# Designing a minibinder against a Peptostreptococcaceae AAA family ATPase

A phenylalanine on the target's C-terminal strand marked this site on an AAA family ATPase from Peptostreptococcaceae. The 71-residue minibinder paired its own strand with that one and laid a helix alongside. All structures and changes in binding below were predicted, and none was measured.

Target: MSKVIMMCGVCGSGKTTFAKKKEKEGFIRISIDEEMWKLYGARGIDYPNDNYEELSSIVESKLQNDIVNYIKEDKNLVIDFSFWNKSTRKYYKNFLEELGADIQLIYLKIDKETLKKRIESRNKNHDANSQFIDEKTFEMYYNGFEEPKDEGEVVITFFDK

Starting binder: QPSPGTLRIVAAMDPDDEDLLVDFIDAVLAAHQEYRRAVRRNPGDGPAFYRQFERQAEELVEAYERRLERQ

Co-folded model of the target and the binder:
């Protein structure tokens, strides 16, 4: 039975850091951002920003096929998607359950000011997981994020001390 | 309760120690998995297993925060 970890959190929450560590431990990391970077490059530089939703939909469909194959092979997965809204999380939970996977949903929650600082630091890098996010785009992501509730989630809320 | 419960925990963070953070998250998930297995084997004892999971998570937070303070 495949173990599948669904990572949930706003950009900068640490979900990619955790997912990469699980990958080093033998989990298969499934990431839309990594696949987009691999296939198309940097958003807004190597392809128009307006194309992102179309291209990411194609990539997501490809990754869903990969997930099916990995679960058939009894691989353990960490799915590093945004999981921004409840309907998407419900879709993936049902999709994975029908494949016979054992699913954990983890929500990494960090306060807005800390997230902003982490994004500002990340914007200095240039890779799949550190693509530039301006303040307006961050505000849209943060305010549009639908926190999980009654979805069987583990929530870890972090603050700076 | 027969289904897995939501666990909400609060912990300090040090952005400069990713290994400590990842180890903590991994420990919480492992404890949650133990809880889920226990409920599947004995669904009628779900509330007791949840309380045990909560105590475990609190201990993990305390251990993590002690390590964080020593850094």
């Amino acid at each position: 039975m495949s173990k599948v970890i669904m990572m949930c959190g706003v950009c900068g929450s640490g979900k990619t850091t955790f997912a990469k560590k699980k990958e080093k431990e033998g989990f298969i990391r499934i990431s839309i951002d990594e696949e987009m970077w691999k296939l198309y490059g940097a958003r807004g530089i190597d392809y128009p920003n307006d194309n992102y939703e179309e291209l990411s939909s194609i990539v997501e469909s490809k990754l869903q096929n990969d997930i099916v194959n990995y679960i058939k092979e009894d691989k353990n997965l960490v799915i590093d998607f945004s999981f921004w809204n409840k309907s998407t999380r419900k879709y993936y939970k049902n999709f994975l359950e029908e494949l016979g996977a054992d699913i954990q949903l983890i929500y990494l929650k960090i306060d807005k000011e800390t997230l902003k600082k982490r994004i500002e630091s990340r914007n200095k890098n240039h890779d799949a997981n550190s693509q530039f996010i301006d303040e307006k785009t961050f505000e849209m992501y943060y305010n549009g994020f639908e926190e999980p509730k009654d979805e069987g989630e583990v929530v870890i809320t972090f603050f700076d001390k | 309760q027969p289904s897995p419960g939501t666990l909400r925990i609060v912990a300090a963070m040090d952005p400069d120690d990713e290994d400590l953070l990842v180890d903590f998250i991994d420990a919480v998930l492992a404890a949650h998995q133990e809880y889920r297995r226990a409920v599947r084997r004995n669904p009628g004892d779900g509330p007791a297993f949840y309380r045990q999971f909560e105590r475990q998570a609190e201990e993990l937070v305390e251990a993590y925060e002690r390590r964080l303070e020593r850094q």

Each mutant was made from the best design so far and compared with it.

## The paired strands and neighbouring helix

The first mutant combined M13→Y and R40→Y. Binder M13 had packed against target I110 and F158, and R40 had formed a salt bridge with target D102. By the model, this mutant was less likely to bind. Y13 traded target I110 for a hydrogen bond to R118, while Y40 made no lasting contact. Either the bulkier ring at 13 or the lost bridge may have contributed.

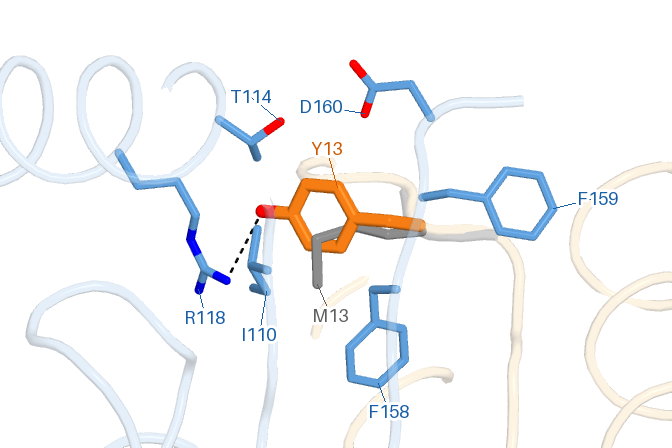
M13→Y near target I110, R118 and F158, with the old side chain gray, the new one orange and target residues blue. Each close-up shows one of several predicted models, with close polar atoms joined by dashes; the text follows the consensus of the predictions, so the two can differ.

T6→S came with A12→P. The threonine had hydrogen-bonded to target E153, and the alanine had touched target K161. Predicted binding became more likely, and both mutations were kept. S6 preserved the bond, P12 added packing on target F159, and binder R8 reached the backbone of target P148. Proline may also have stiffened the strand's end.

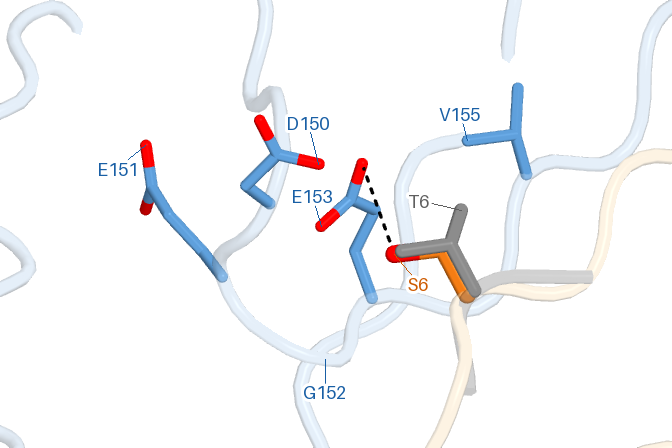
T6→S beside target G152 and E153.

Next were I9→M and R40→H. Binder I9 had paired with target V155 and T157 and rested on I156, while R40 bridged to target D102. The model judged binding far less likely. The strand slid, so that M9 paired with target T157 and F159, and H40 made no steady contact. Isoleucine's branched, strand-favoring shape may have helped hold the register.

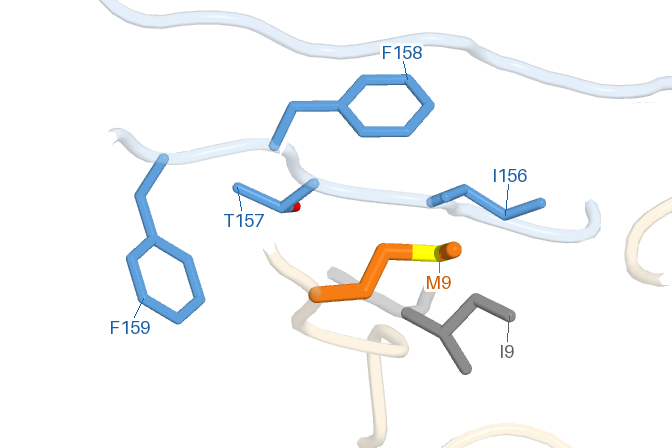
I9→M along target I156 to F159, with the old binder laid onto the new pose.

P12→N and L29→F replaced a proline touching target F159 and K161 and a leucine nestled among target I5, F18, Q104, I106 and V154. This pair was far less likely to bind, by the model. N12 lost target F159, and F29 lost target V154 and the hydrogen bond to Q104. The ring may have crowded its pocket, though losing proline could also have mattered.

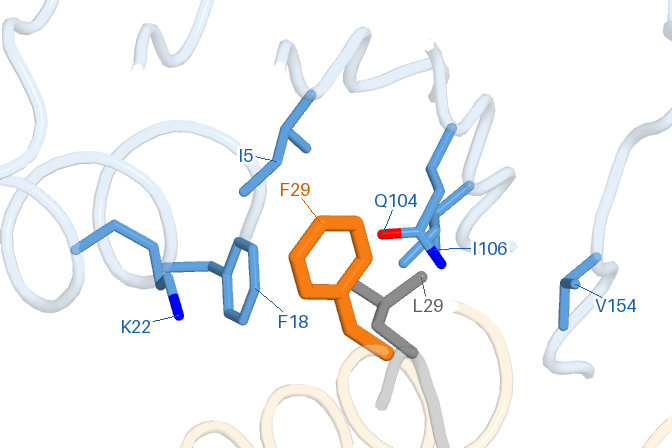
L29→F among target I5, F18, Q104 and I106.

V10→T and M13→L changed the residues lying on target F159 and on target I110 and F158, respectively. The mutant was predicted more likely to bind and became the best design so far. T10 kept its contact, and L13 kept target F158 but left I110, so the contacts did not explain the gain.

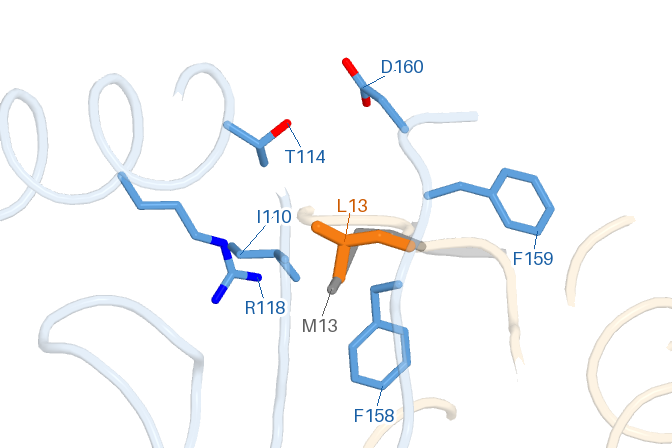
M13→L near target I110 and F158.

## The hydrophobic face and its margins

L21→F was paired with I25→R. Binder L21 had rested on target F158, and I25 on target F18 and L108. Binding was far less likely in the model, which found no reliable placement for the binder. A charge pushed into this oily patch was the probable cause, although the mutations were not separated.

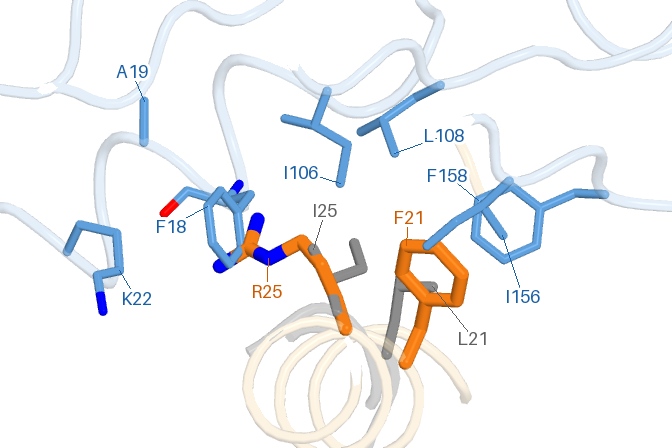
I25→R and L21→F near target F18, L108 and F158, laid onto the earlier design's pose.

A11→L and L13→V altered two strand residues that both packed on target F158. The predicted likelihood of binding fell. Both retained that packing, and V13 added a backbone bond to target K161, leaving no clear explanation in the contacts.

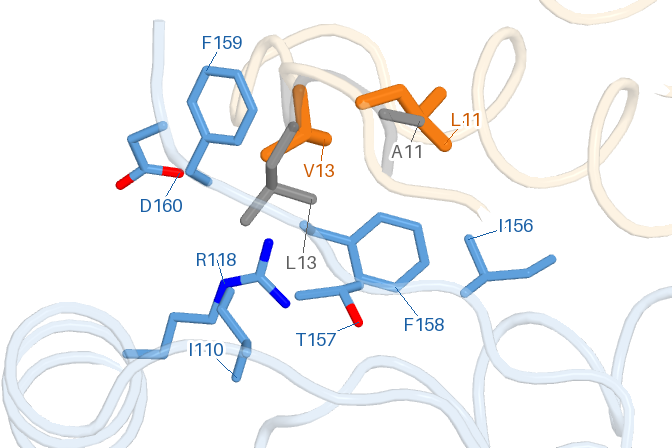
L13→V and A11→L around target F158 and F159.

G5→A and R40→Q replaced a glycine that grazed target G152 and the arginine bridging to target D102. By the model, binding was about as likely as before, and neither was adopted. Neither new residue held a contact, suggesting that this outlying salt bridge was dispensable.

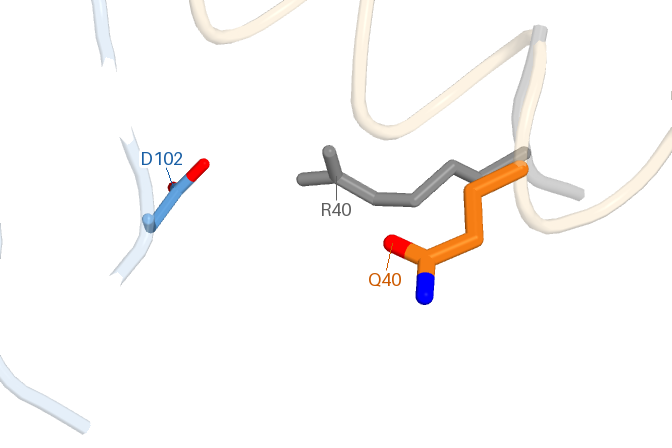
R40→Q near target D102.

V22→L accompanied H32→N. The valine had touched target F18 and K21, while the histidine had hydrogen-bonded to target Q104 and touched V154. The model rated this mutant more likely to bind, so both mutations went forward. L22 extended to target T17, N32 kept its bond while packing against target Q104, and binder I25 touched target I156. A closer helix fit plausibly outweighed the loss of binder R36's bridge to target D102.

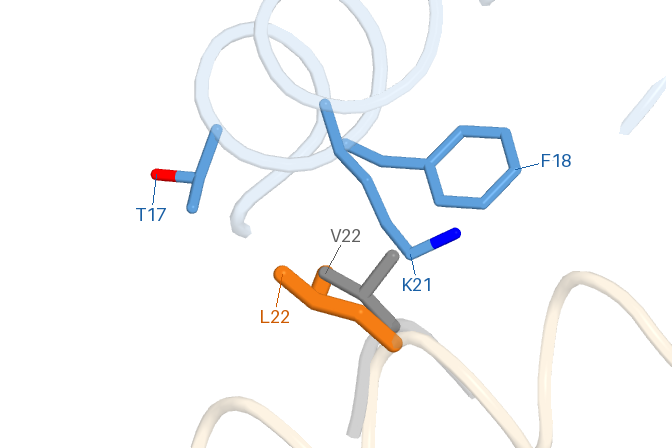
V22→L against target T17, F18 and K21.

Then came L13→E and R36→Y. The leucine had packed on target F158, and the arginine had bonded to the backbone of target I103 and G152. Binding became far less likely, by the model. E13 lost steady contact, Y36 kept only target G152, and the strand slipped out of register. Glutamate probably suited the aromatic surface poorly, though Y36 may have shared the blame.

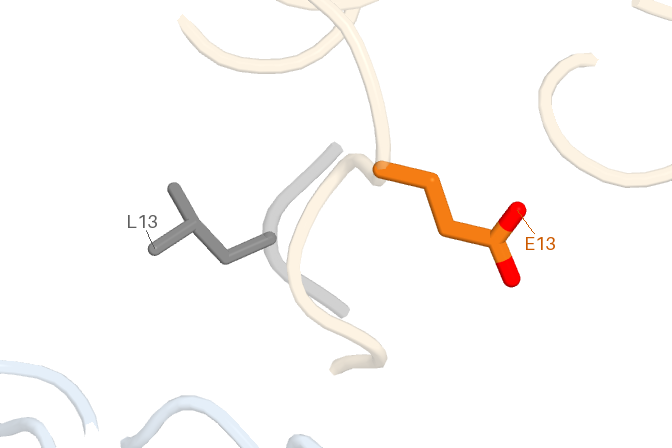
L13→E, with the old binder laid onto the new pose and no target residue close enough to draw.

## The helix's charged flank

L21→F returned with D26→F. Binder L21 had touched target F158, and D26 had bridged to target K21 and K22 near the like-charged E25. The predicted chance of binding hardly moved, and the pair was left behind. F21 added target I156, and F26 lay against target F18, K21, K22 and E25. New packing and relief from repulsion may have offset the lost bridges.

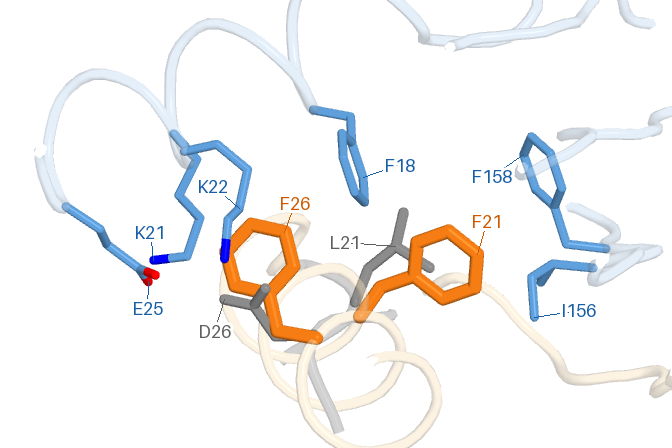
D26→F and L21→F near target F18, K21, K22 and F158.

Q33→E was tried with Q56→E. Binder Q33 had touched target K3 and hydrogen-bonded to D102, whereas Q56 had no regular partner. The model found binding about equally likely, so neither was retained. E33 bridged to target K3 but sat near the acidic D102, effects that may have cancelled. E56 stayed out of contact.

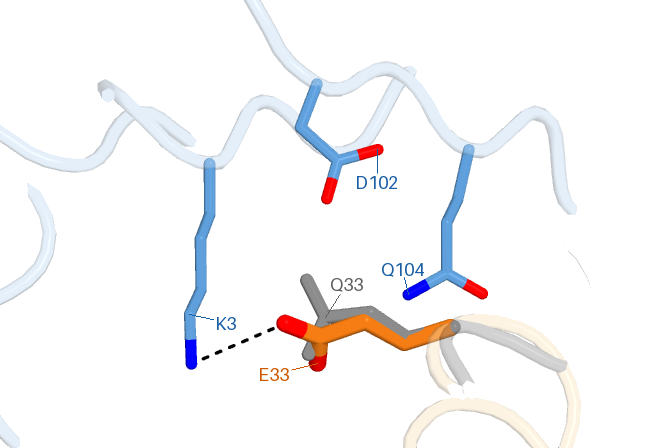
Q33→E near target K3 and D102.

L21→S and Q33→R again changed the residues touching target F158 and target K3 and D102, respectively. This mutant was no more or less likely to bind, by the model, and was set aside. S21 still touched target F158, while R33 bonded to target Q104 but approached the positive K3. With both charges nearby, position 33 apparently favored neither sign.

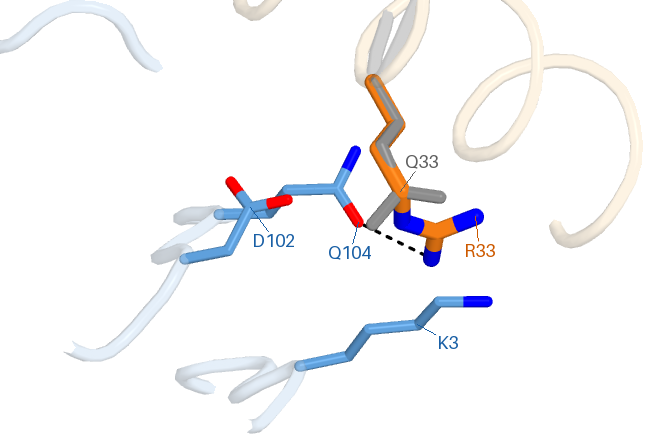
Q33→R near target K3, D102 and Q104.

## The target loop and start of its strand

P4→E was combined with R8→I. The proline had only brushed target G152, while the arginine had bridged to target E153, bonded to the backbone of P148 and packed on V155. The model made binding less likely. E4 remained marginal and I8 kept only target V155, so losing arginine's polar contacts was the likelier cause.

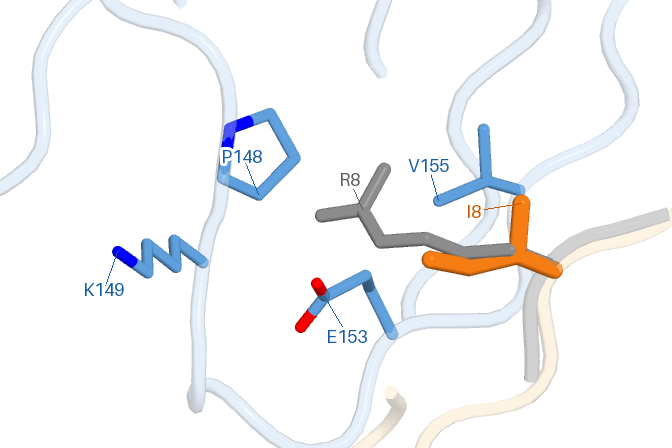
R8→I near target P148, E153 and V155.

V28→W and F53→V replaced a valine against target I156 and a second-helix phenylalanine that skimmed target V154. By the model, binding was far less likely, and no dependable complex emerged. Tryptophan may have been too large to fit, or removing phenylalanine may have loosened the binder's core.

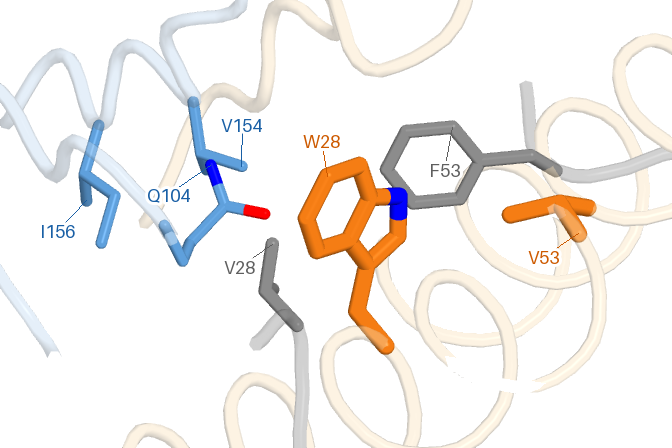
V28→W and F53→V near target V154 and I156.

S6→H came with L21→F. The serine had bonded to the backbone of target G152 and E153 and to the E153 side chain, while the leucine touched target F158. The mutant was predicted less likely to bind. F21 kept its contact, but H6 merely packed on target E153, pointing to the missing hydroxyl as a probable cause.

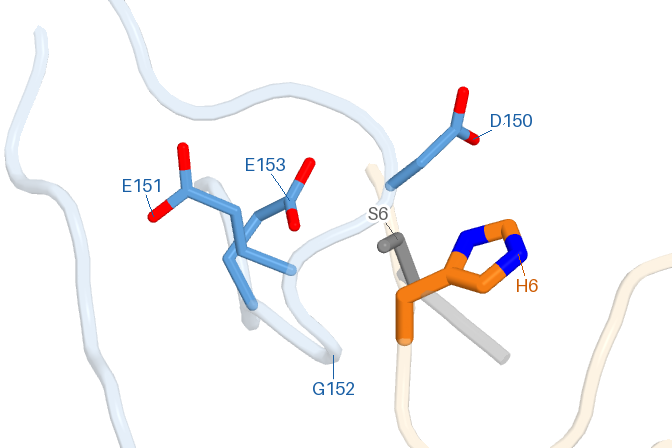
S6→H beside target G152 and E153.

G5→Q and S6→P changed the glycine skimming target G152 and the same hydrogen-bonding serine. The modelled likelihood of binding dropped. Q5 made no steady contact, and P6 only packed on target E153. Proline lacks both a hydroxyl and a backbone NH, which likely cost it those bonds.

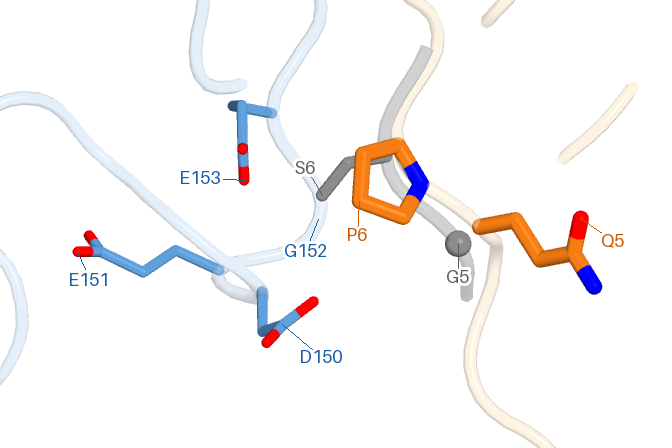
S6→P and G5→Q beside target G152 and E153.

## The whole interface

The best design overall carried T6→S, V10→T, A12→P, M13→L, V22→L and H32→N. By the model, it was far more likely to bind than the starting design, and its interface was confidently predicted.

Final binder: QPSPGSLRITAPLDPDDEDLLLDFIDAVLAANQEYRRAVRRNPGDGPAFYRQFERQAEELVEAYERRLERQ

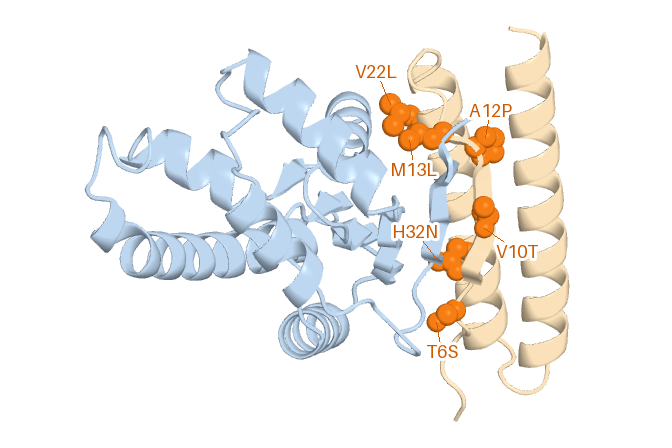
The final complex, with the target pale blue, the binder pale orange and side chains that differ from the start as orange spheres.

Mutations always came in pairs, so single-position preferences remained inferences. The predictions favored a binder strand held in register along target E153 to F159, with branched I9, small A11, P12 and a leucine at 13 against target F158. At the target loop, they favored a small hydroxyl at binder position 6 and arginine at 8.

On the binder helix, they favored aliphatic L22, I25, V28 and L29 over target F18, I106, L108 and I156, with polar N32 at target Q104. Binder positions 21, 26, 33 and 40 appeared more forgiving. The changes to avoid, by the model, were charges at 13 or 25, large rings at 28 or 29, loss of the hydrogen bonds at 6 and 8, and anything that let the strand slide.